A lone phenylalanine was the only aromatic residue at the site considered here on acyl carrier protein from Enterobacterales. The rest of this largely helical surface mixed aliphatic side chains with acidic and small polar ones.

Target sequence: MNSSFSDGDTLNKEQNTTHQMRREARIRDILIDCLGCDEQDITPEKHLVDDLYADSVALIDMVIMISEKFKIEMTEKDFMHINTVKDLYRWTENHFQ

The binder was an antibody Fv, with the starting sequence: VH: EVQLVQSGAEVKKPGESLKISCKGSGYSFTLYLLGWVRQMPGKGLEWMGIIFPLLSFIRYSPSFQGQVTISADKSISTAYLQWSSLKASDTAMYYCARYKLIEHLTYALGYWGQGTLVTVSS VL: QSVLTQPPSVSGAPGQRVTISCTGSSSNIGAGNYIHWYQQLPGTAPKLLIYGNNKRPSGVPDRFSGSKSGTSASLAITGLQSEDEADYYCQSREGSTLISVFGGGTKLTVL

Folding the sequences together gives this model.
């Protein structure tokens, strides 16, 4: 009775989930830096402008920091569809699948 | 290899209009702040204004508000500085500069164009 | 005049240390904003020399250093060389806006 301890597919899914959790944590850090909000207030459903009170300067800073930290370019089309924290998370998922 | 290439020198008369350009390459043009800086002959640097092309966000120094127009054409990665009616006092070197992307939002002007000399005289 | 005050000129002999001051106010340097320094060699565009108070871009020798205290900042140049002869400008932002302000510039002469 010497069965393998782990499934290779299961381990890969856990590693991918951990990488996405790390990217989402980095997004929260950027939002704290740019908006000055508390991490506990940054939940996926929060609207960047209406709930986290981002103004134009904060949005500019956020776009710049996200593009630099992730080394990928957020396009104008991407930005037009980003309104909530979850939208930012989804954007990172789509680029790192 | 970020590059900012500005349009050539201009010789103009008072009252004429002018539009000078700054073409960015080697980076994603819309995602970076780009500023304009004036240097009058023998004088220091003066910050004129800034544009963030992605959001069409523009701000002017109070000294230049209403004196110039800053704009960009995202489709050709080019920013513009424009006068509707030049004065002799507009004689200067004009630089565009891209803000350095940034550890903690420092707002440093990391990359500079070569400058455009504008001469306005009768 | 300029919002940030710099001495109009400074001088030093080769190998010596010089400093260039930049004095602002509570609305710029004193608001917690970073200070940046630019070198402009004769006939050339300005070049970023120091950013974020004290950080050097790649290619800038470590004999250039920056510091900030209160409403003032300082650029120090040690081991002065003839090619350091240039104009030097400090820069900060105003309040929490995107408006930037420059110092009036300091001409460094190497004797």
């Amino acid at each position: 009775m010497n069965s393998s301890f782990s499934d290779g597919d299961t381990l890969n899914k856990e590693q991918n989930t951990t990488h996405q959790m790390r990217r989402e944590a980095r997004i929260r850090d950027i939002l704290i830096d740019c908006l000055g909000c508390d991490e506990q207030d940054i939940t996926p459903e929060k609207h960047l402008v209406d709930d986290l009170y981002a103004d134009s300067v904060a949005l500019i800073d956020m776009v710049i920091m996200i593009s630099e930290k992730f080394k990928i370019e957020m396009t104008e089309k991407d930005f037009m569809h980003i309104n909530t924290v979850k939208d930012l998370y989804r954007w990172t998922e789509n680029h790192f699948q | 290899e970020v590059q900012l290439v500005q349009s050539g020198a201009e010789v103009k008369k008072p009252g004429e209009s002018l539009k000078i350009s700054c073409k960015g390459s080697g980076y994603s043009f819309t995602l970076y702040l780009l500023g304009w800086v004036r240097q009058m002959p023998g004088k220091g640097l003066e910050w004129m204004g800034i544009i963030f092309p992605l959001l069409s966000f523009i701000r002017y120094s109070p000294s230049f508000q209403g004196q110039v127009t800053i704009s960009a054409d995202k489709s050709i990665s080019t920013a513009y500085l424009q006068w509707s009616s030049l004065k002799a006092s507009d004689t200067a070197m004009y630089y565009c500069a891209r803000y350095k992307l940034i550890e903690h939002l420092t707002y440093a002007l990391g990359y500079w164009g070569q400058g455009t000399l504008v001469t306005v005289s009768s | 005049q300029s919002v940030l005050t710099q001495p109009p000129s400074v001088s030093g002999a080769p190998g010596q240390r010089v400093t260039i001051s930049c004095t602002g106010s509570s609305s710029n340097i004193g608001a917690g904003n970073y200070i940046h320094w630019y070198q402009q060699l004769p006939g050339t565009a300005p070049k970023l020399l120091i950013y974020g108070n004290n950080k050097r871009p790649s290619g800038v020798p470590d004999r250039f250093s920056g510091s900030k205290s209160g409403t003032s900042a300082s650029l120090a140049i040690t081991g002065l060389q003839s090619e350091d002869e240039a104009d030097y400008y400090c820069q900060s932002r105003e309040g929490s806006t995107l408006i930037s302000v420059f110092g009036g510039g300091t001409k460094l002469t190497v004797l």

Binder residues are labelled VH or VL and numbered sequentially along each chain, not by an antibody numbering scheme. Each variant was made from, and compared with, the best design up to that point, called the parent sequence. All structures and effects described here came from computation, and none was measured in an experiment.

## Variant 1: VH L55F, VH H104R and VL R93I

The combination of VH L55F in CDR-H2, VH H104R in CDR-H3 and VL R93I in CDR-L3 gave a predicted gain over the starting design. The starting Fv could not be placed reliably on the target, whereas the variant adopted a defined pose, with VH Phe55 against target Ile60 and Phe79. An aromatic ring is a reasonable partner for these nonpolar side chains. Neither VH Arg104 nor VL Ile93 touched the target consistently, but because the substitutions came together, none could be credited alone. All three entered the parent sequence.

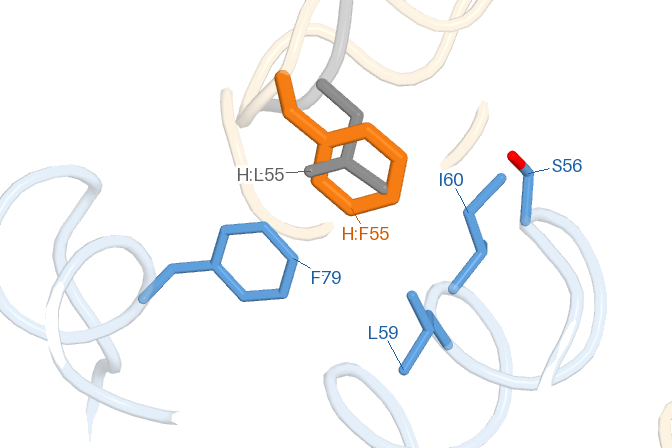
VH L55F is shown near target Ser56, Leu59, Ile60 and Phe79, with the old side chain in gray, the new one in orange and target residues in blue. These views use one predicted model apiece and draw its polar contacts as dashes; the discussion ignores those that don't recur across predictions.

## Variant 2: VH F57L

VH F57L, in CDR-H2, was expected to reduce affinity sharply. VH Phe57 had rested on target Ser56 and Ile60, and with leucine the complex no longer had a dependable modelled arrangement. Leucine preserves hydrophobicity, so the result suggested that the reach or flat face of the ring mattered against this helical surface. Phenylalanine was retained.

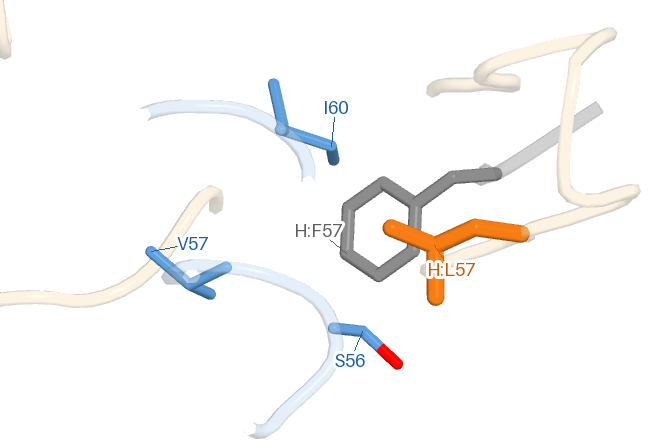
VH F57L is shown with target Ser56, Val57 and Ile60.

## Variant 3: VH F52Y

Adding a hydroxyl group in CDR-H2 through VH F52Y was predicted to be harmful. VH Phe52 had packed against target Ile60, Val63 and Ile64, and tyrosine kept the isoleucines but lost Val63. VH Leu54 also parted from target Val63, and VH Leu105 from target Asp61, although VH Phe55 gained target Leu59. A hydroxyl is costly to bury without a hydrogen-bond partner, and accommodating it may have disturbed the surrounding packing. The parent sequence stood.

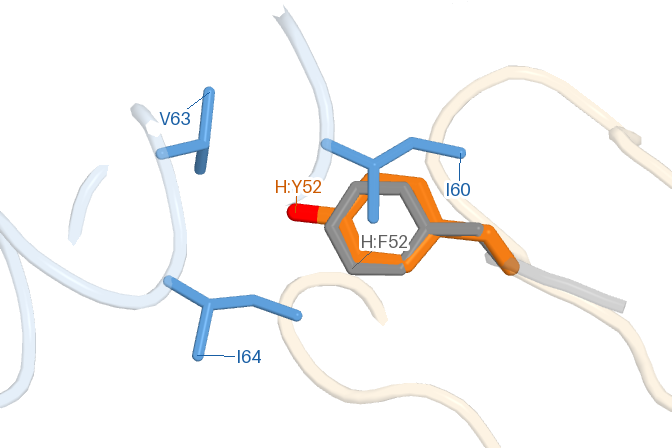
VH F52Y appears beside target Ile60, Val63 and Ile64.

## Variant 4: VH L31N

A large predicted gain followed VH L31N in CDR-H1. Leucine had lain against the target loop residues Glu73 and Met74. Asparagine kept those contacts, reached target Val63 and formed a hydrogen bond to the backbone of Met74. Next to it, VH Tyr32 came to pack against target Ile64, Ser67 and Glu68, while VH Ser28 lost a hydrogen bond to target Glu73.

Loops often expose backbone groups that an amide can satisfy and a hydrocarbon cannot. The new bond, together with closer seating of CDR-H1, probably accounted for the gain. VH Asn31 was carried forward.

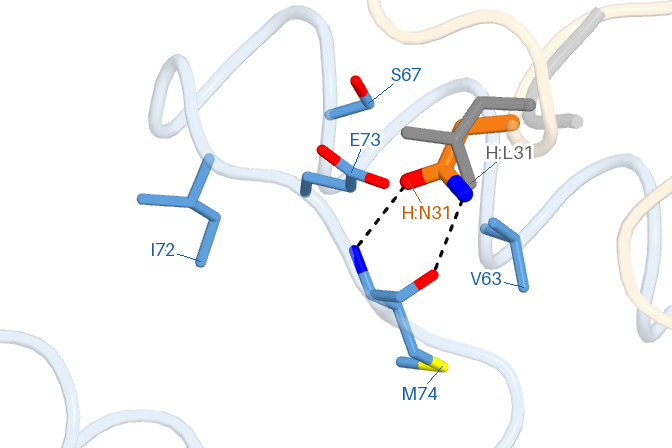
VH L31N is shown among target Val63, Ser67, Ile72, Glu73 and Met74.

## Variant 5: VH N31L, F55A and L105I

Together, VH N31L, F55A and L105I, one in each VH CDR, were predicted to be very harmful. No reliable pose remained. In the parent sequence, VH Asn31 had bonded to the backbone of target Met74, VH Phe55 had covered target Ile60 and Phe79, and VH Leu105 had only grazed target Asp33, Asp61 and Met65. Reversing the preceding gain was a likely contributor, and alanine would offer little nonpolar surface at VH position 55, but the individual effects could not be separated. None of the substitutions was kept.

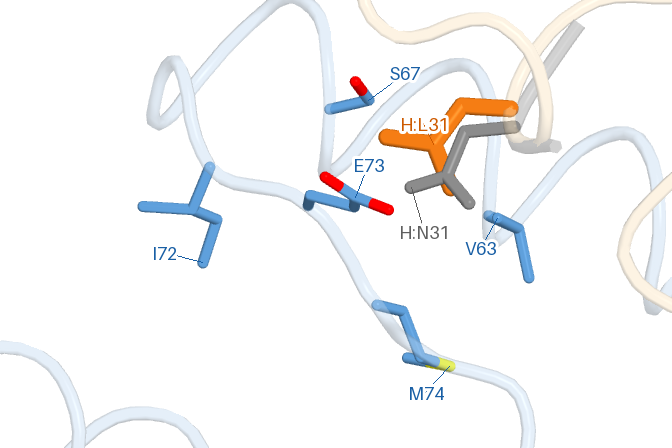
VH N31L is shown with the variant laid onto the pose of the parent sequence, near target Val63, Ser67, Ile72, Glu73 and Met74.

## Variant 6: VH S28R

VH S28R, in CDR-H1, left predicted affinity about the same. Serine had touched only target Glu73. Arginine extended across target Lys71, Ile72 and Glu73 and hydrogen-bonded to the side chain and backbone of Ser67, which VH Asn31 now also contacted. It also brought its positive charge close to target Lys71. That repulsion, or the cost of ordering a flexible side chain, may have offset the added bonds. Serine stayed in the parent sequence.

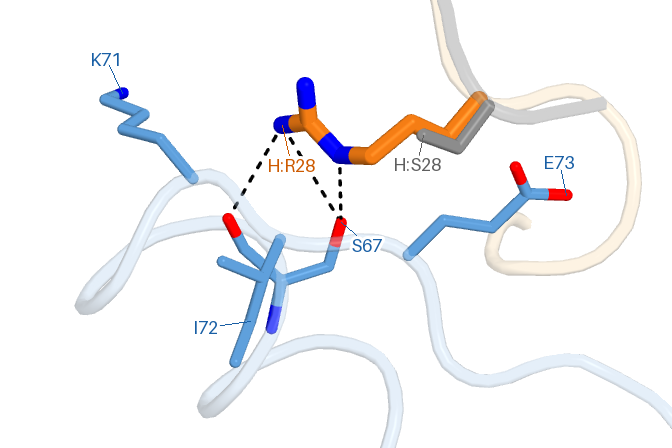
VH S28R is drawn with target Ser67, Lys71, Ile72 and Glu73.

## Variant 7: VH L54I

The isomeric substitution VH L54I, in CDR-H2, produced a predicted loss. Leucine had fitted among target Val63, Met74, Thr75, Glu76 and Phe79, whereas isoleucine no longer reached Val63 or Phe79. New contacts from VH Phe55 to target Leu59 and Val63, and from VH Arg104 to target Cys34, did not make up the difference. Isoleucine branches closer to the backbone, and this shape apparently filled the recess less well. Leucine was retained.

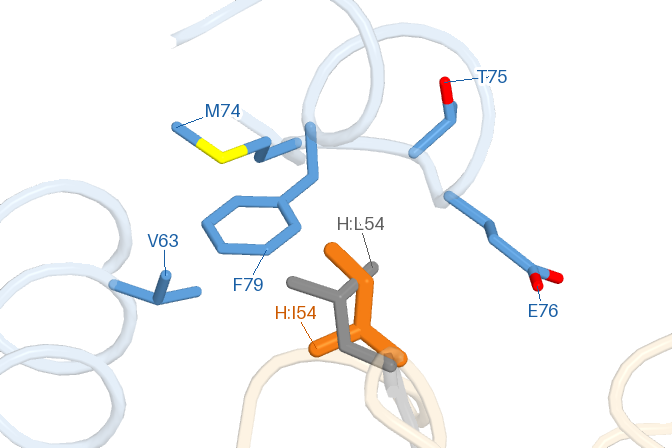
VH L54I is shown among target Val63, Met74, Thr75, Glu76 and Phe79.

## Variant 8: VH F52L

Replacing a CDR-H2 ring with an aliphatic group through VH F52L was expected to reduce affinity greatly. Phenylalanine had spanned target Ile60, Val63 and Ile64, and the leucine variant could not be positioned with confidence. Taken with the tyrosine result, this suggested that the patch favored a side chain both broad and wholly nonpolar. VH Phe52 remained.

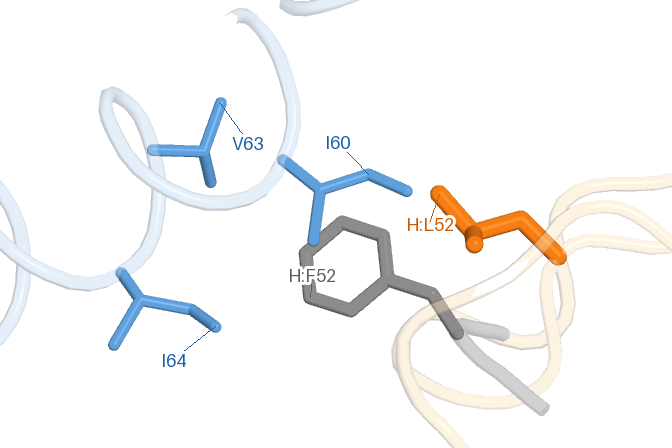
VH F52L appears with target Ile60, Val63 and Ile64.

## Variant 9: VH Y32R

VH Y32R, in CDR-H1, was expected to enhance affinity. Tyrosine had packed against target Ile64, Ser67 and Glu68, with a hydrogen bond to the glutamate. Arginine gave up Ile64 but lay against Glu68, formed a salt bridge with it and hydrogen-bonded to Ser67. VH Ser28 also regained its hydrogen bond to target Glu73. At this acidic border of the nonpolar patch, a complementary charge appeared to be worth more than the lost packing. VH Arg32 joined the parent sequence.

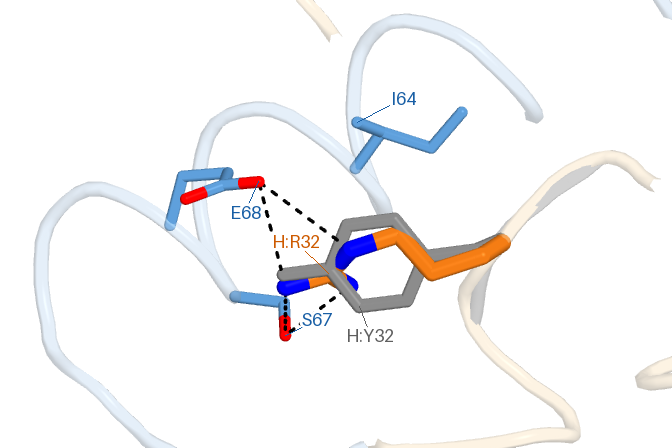
VH Y32R is shown beside target Ile64, Ser67 and Glu68.

## Variant 10: VH R32Y, F57D and I102T

A predicted loss accompanied the combination of VH R32Y in CDR-H1, F57D in CDR-H2 and I102T in CDR-H3. The restored VH Tyr32 touched target Ile64 and Ser67 and offered Glu68 a hydrogen bond in place of the salt bridge. VH Asp57 kept contact with target Ile60 but not Ser56, and VH Thr102 brushed target Met65, where isoleucine had made no consistent contact.

Elsewhere, VH Arg59 gained a hydrogen bond to target Ser56, and VH Leu105 packed against target Met65. VH Ser28, Leu54 and Tyr107 lost interactions with target Glu73, Phe79 and Ile64, respectively. Removing the salt bridge and placing a carboxylate beside a nonpolar residue were both plausible causes. The contacts did not explain why a pose survived with aspartate at VH position 57 when it had not with leucine, although the surrounding sequence differed. The variant was set aside.

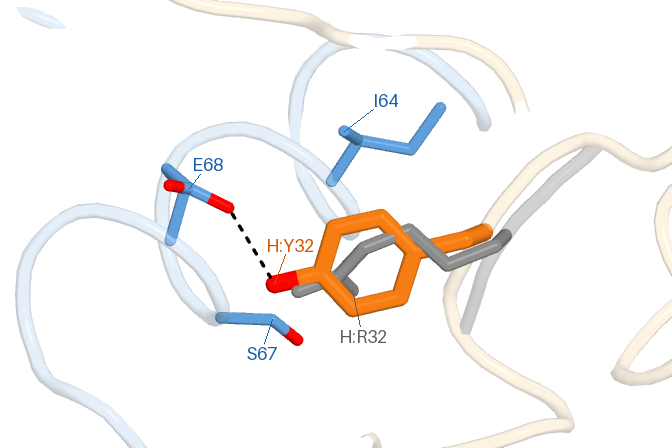
VH R32Y is drawn with target Ile64, Ser67 and Glu68.

## Variant 11: VH S28I

VH S28I was predicted to be harmless, though of no benefit. Isoleucine at this CDR-H1 position lost the hydrogen bond to target Glu73 and packed against both Ile72 and Glu73. VH Asn31 added packing against target Met74, and VH Phe57 against target Val57. Since neither arginine nor isoleucine had differed appreciably from serine, the position seemed permissive. The parent sequence was unchanged.

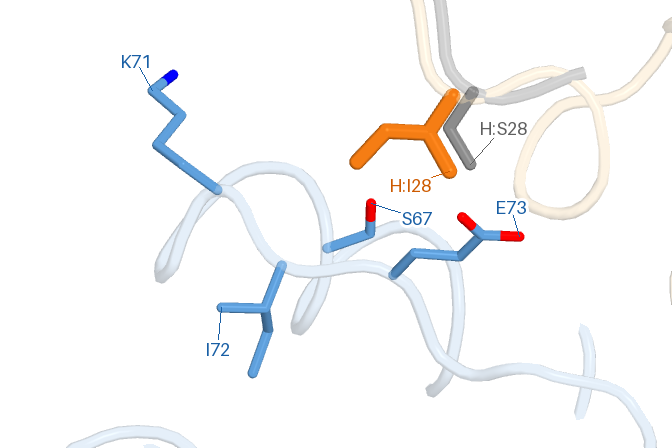
VH S28I appears near target Ser67, Lys71, Ile72 and Glu73.

## Variant 12: VL G95I

VL G95I, in CDR-L3, brought neither a clear predicted gain nor a loss. Glycine had made only glancing contact with target Val57, and the much larger isoleucine did no more, although VH Phe57 picked up contact with that valine. The position probably lay too far toward the rim for the added bulk to be buried. Glycine was kept.

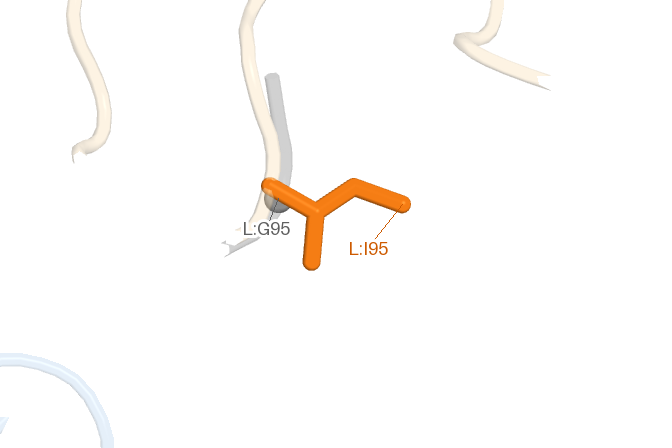
VL G95I is shown with no target residue close enough to be drawn.

## Variant 13: VH T30R

The CDR-H1 substitution VH T30R was predicted to be neutral. Threonine had lightly touched target Glu73 and Met74, whereas arginine packed against Glu73 and Glu76 and formed salt bridges with them. VH Asn31, Phe57 and Lys74 also gained packing against target Met74, Val57 and Glu76, respectively. The richer contacts did not account for the unchanged result; possibly these ion pairs only repaid the cost of stripping water from the charges. The substitution was not adopted.

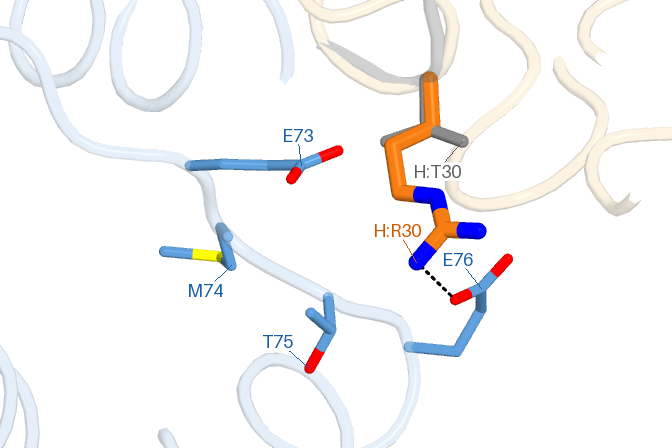
VH T30R is shown with target Glu73, Met74, Thr75 and Glu76.

## Variant 14: VH F55L

Restoring the original CDR-H2 residue through VH F55L was expected to have little effect on affinity. Leucine contacted target Ile60 and Phe79 as phenylalanine had, and VH Asn31 gained packing against target Met74. The ring thus appeared dispensable in this background, a further reason not to assign the gain in variant 1 to VH L55F alone. The parent sequence kept phenylalanine.

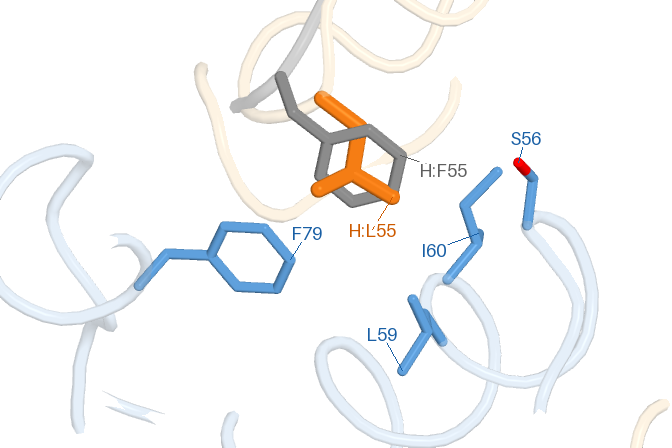
VH F55L is drawn near target Ser56, Leu59, Ile60 and Phe79.

## Variant 15: VH F55I

VH F55I was predicted to be harmless, with no advantage over the parent sequence. Isoleucine preserved the contacts with target Ile60 and Phe79. Unlike its neighbor at VH position 54, this position accepted either leucine isomer, suggesting that hydrophobic bulk mattered more here than exact shape. The substitution was not carried forward.

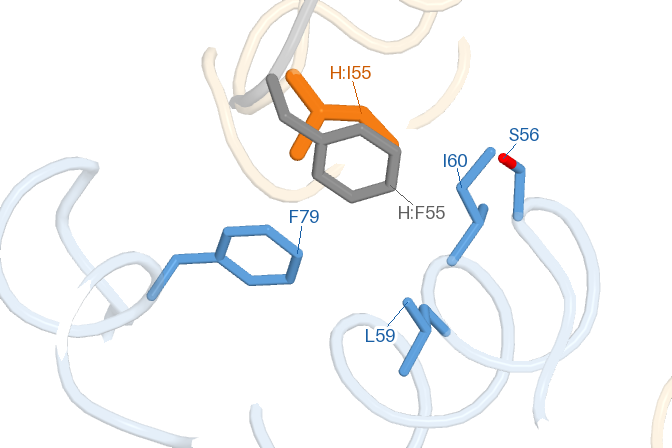
VH F55I appears beside target Ser56, Leu59, Ile60 and Phe79.

## The resulting design and the target's preferences

The best design overall was variant 9, which carried VH L31N, Y32R, L55F and H104R together with VL R93I. It had a confidently modelled interface and represented a large predicted gain over the start.

Its sequence was: VH: EVQLVQSGAEVKKPGESLKISCKGSGYSFTNRLLGWVRQMPGKGLEWMGIIFPLFSFIRYSPSFQGQVTISADKSISTAYLQWSSLKASDTAMYYCARYKLIERLTYALGYWGQGTLVTVSS VL: QSVLTQPPSVSGAPGQRVTISCTGSSSNIGAGNYIHWYQQLPGTAPKLLIYGNNKRPSGVPDRFSGSKSGTSASLAITGLQSEDEADYYCQSIEGSTLISVFGGGTKLTVL

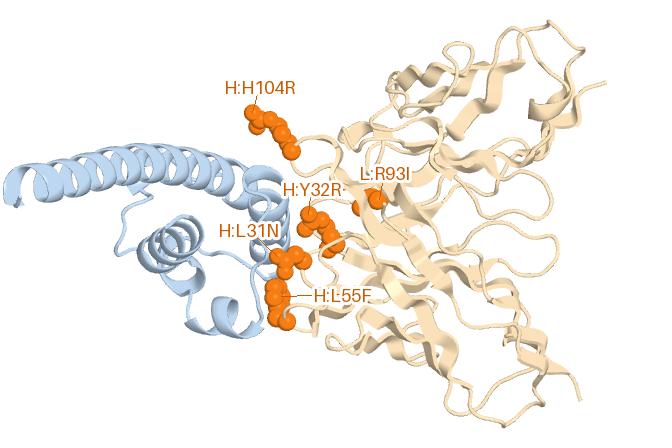
The whole final complex is shown with the target in pale blue, the binder in pale orange and the side chains that differ from the start as orange spheres.

The predictions favored a nonpolar center supplied mainly by CDR-H2. Phenylalanine was preferred at VH position 52, over target Ile60, Val63 and Ile64, and at VH position 57, over Ser56 and Ile60. Leucine suited VH position 54, where it reached target Val63 and Phe79, while phenylalanine, leucine and isoleucine served about equally at VH position 55.

Beside this center, they favored specific polar partners from CDR-H1: a small amide at VH position 31 for the backbone of target Met74, and arginine at VH position 32 for Ser67 and Glu68. The final model also contained salt bridges from VH Arg104 to target Asp33 and from VH Lys74 to target Glu76, and a hydrogen bond from VH Tyr107 to target Asp61, but their individual worth was not tested.

The predictions argued against leucine at VH position 31, 52 or 57, tyrosine at 52 and isoleucine at 54, even though several of these changes looked conservative. The larger side chains tried at VH positions 28 and 30 and VL position 95 offered no predicted benefit, even when they added hydrogen bonds or salt bridges. On this target, the models rewarded close fit over the hydrophobic patch and well-placed polar groups at its border.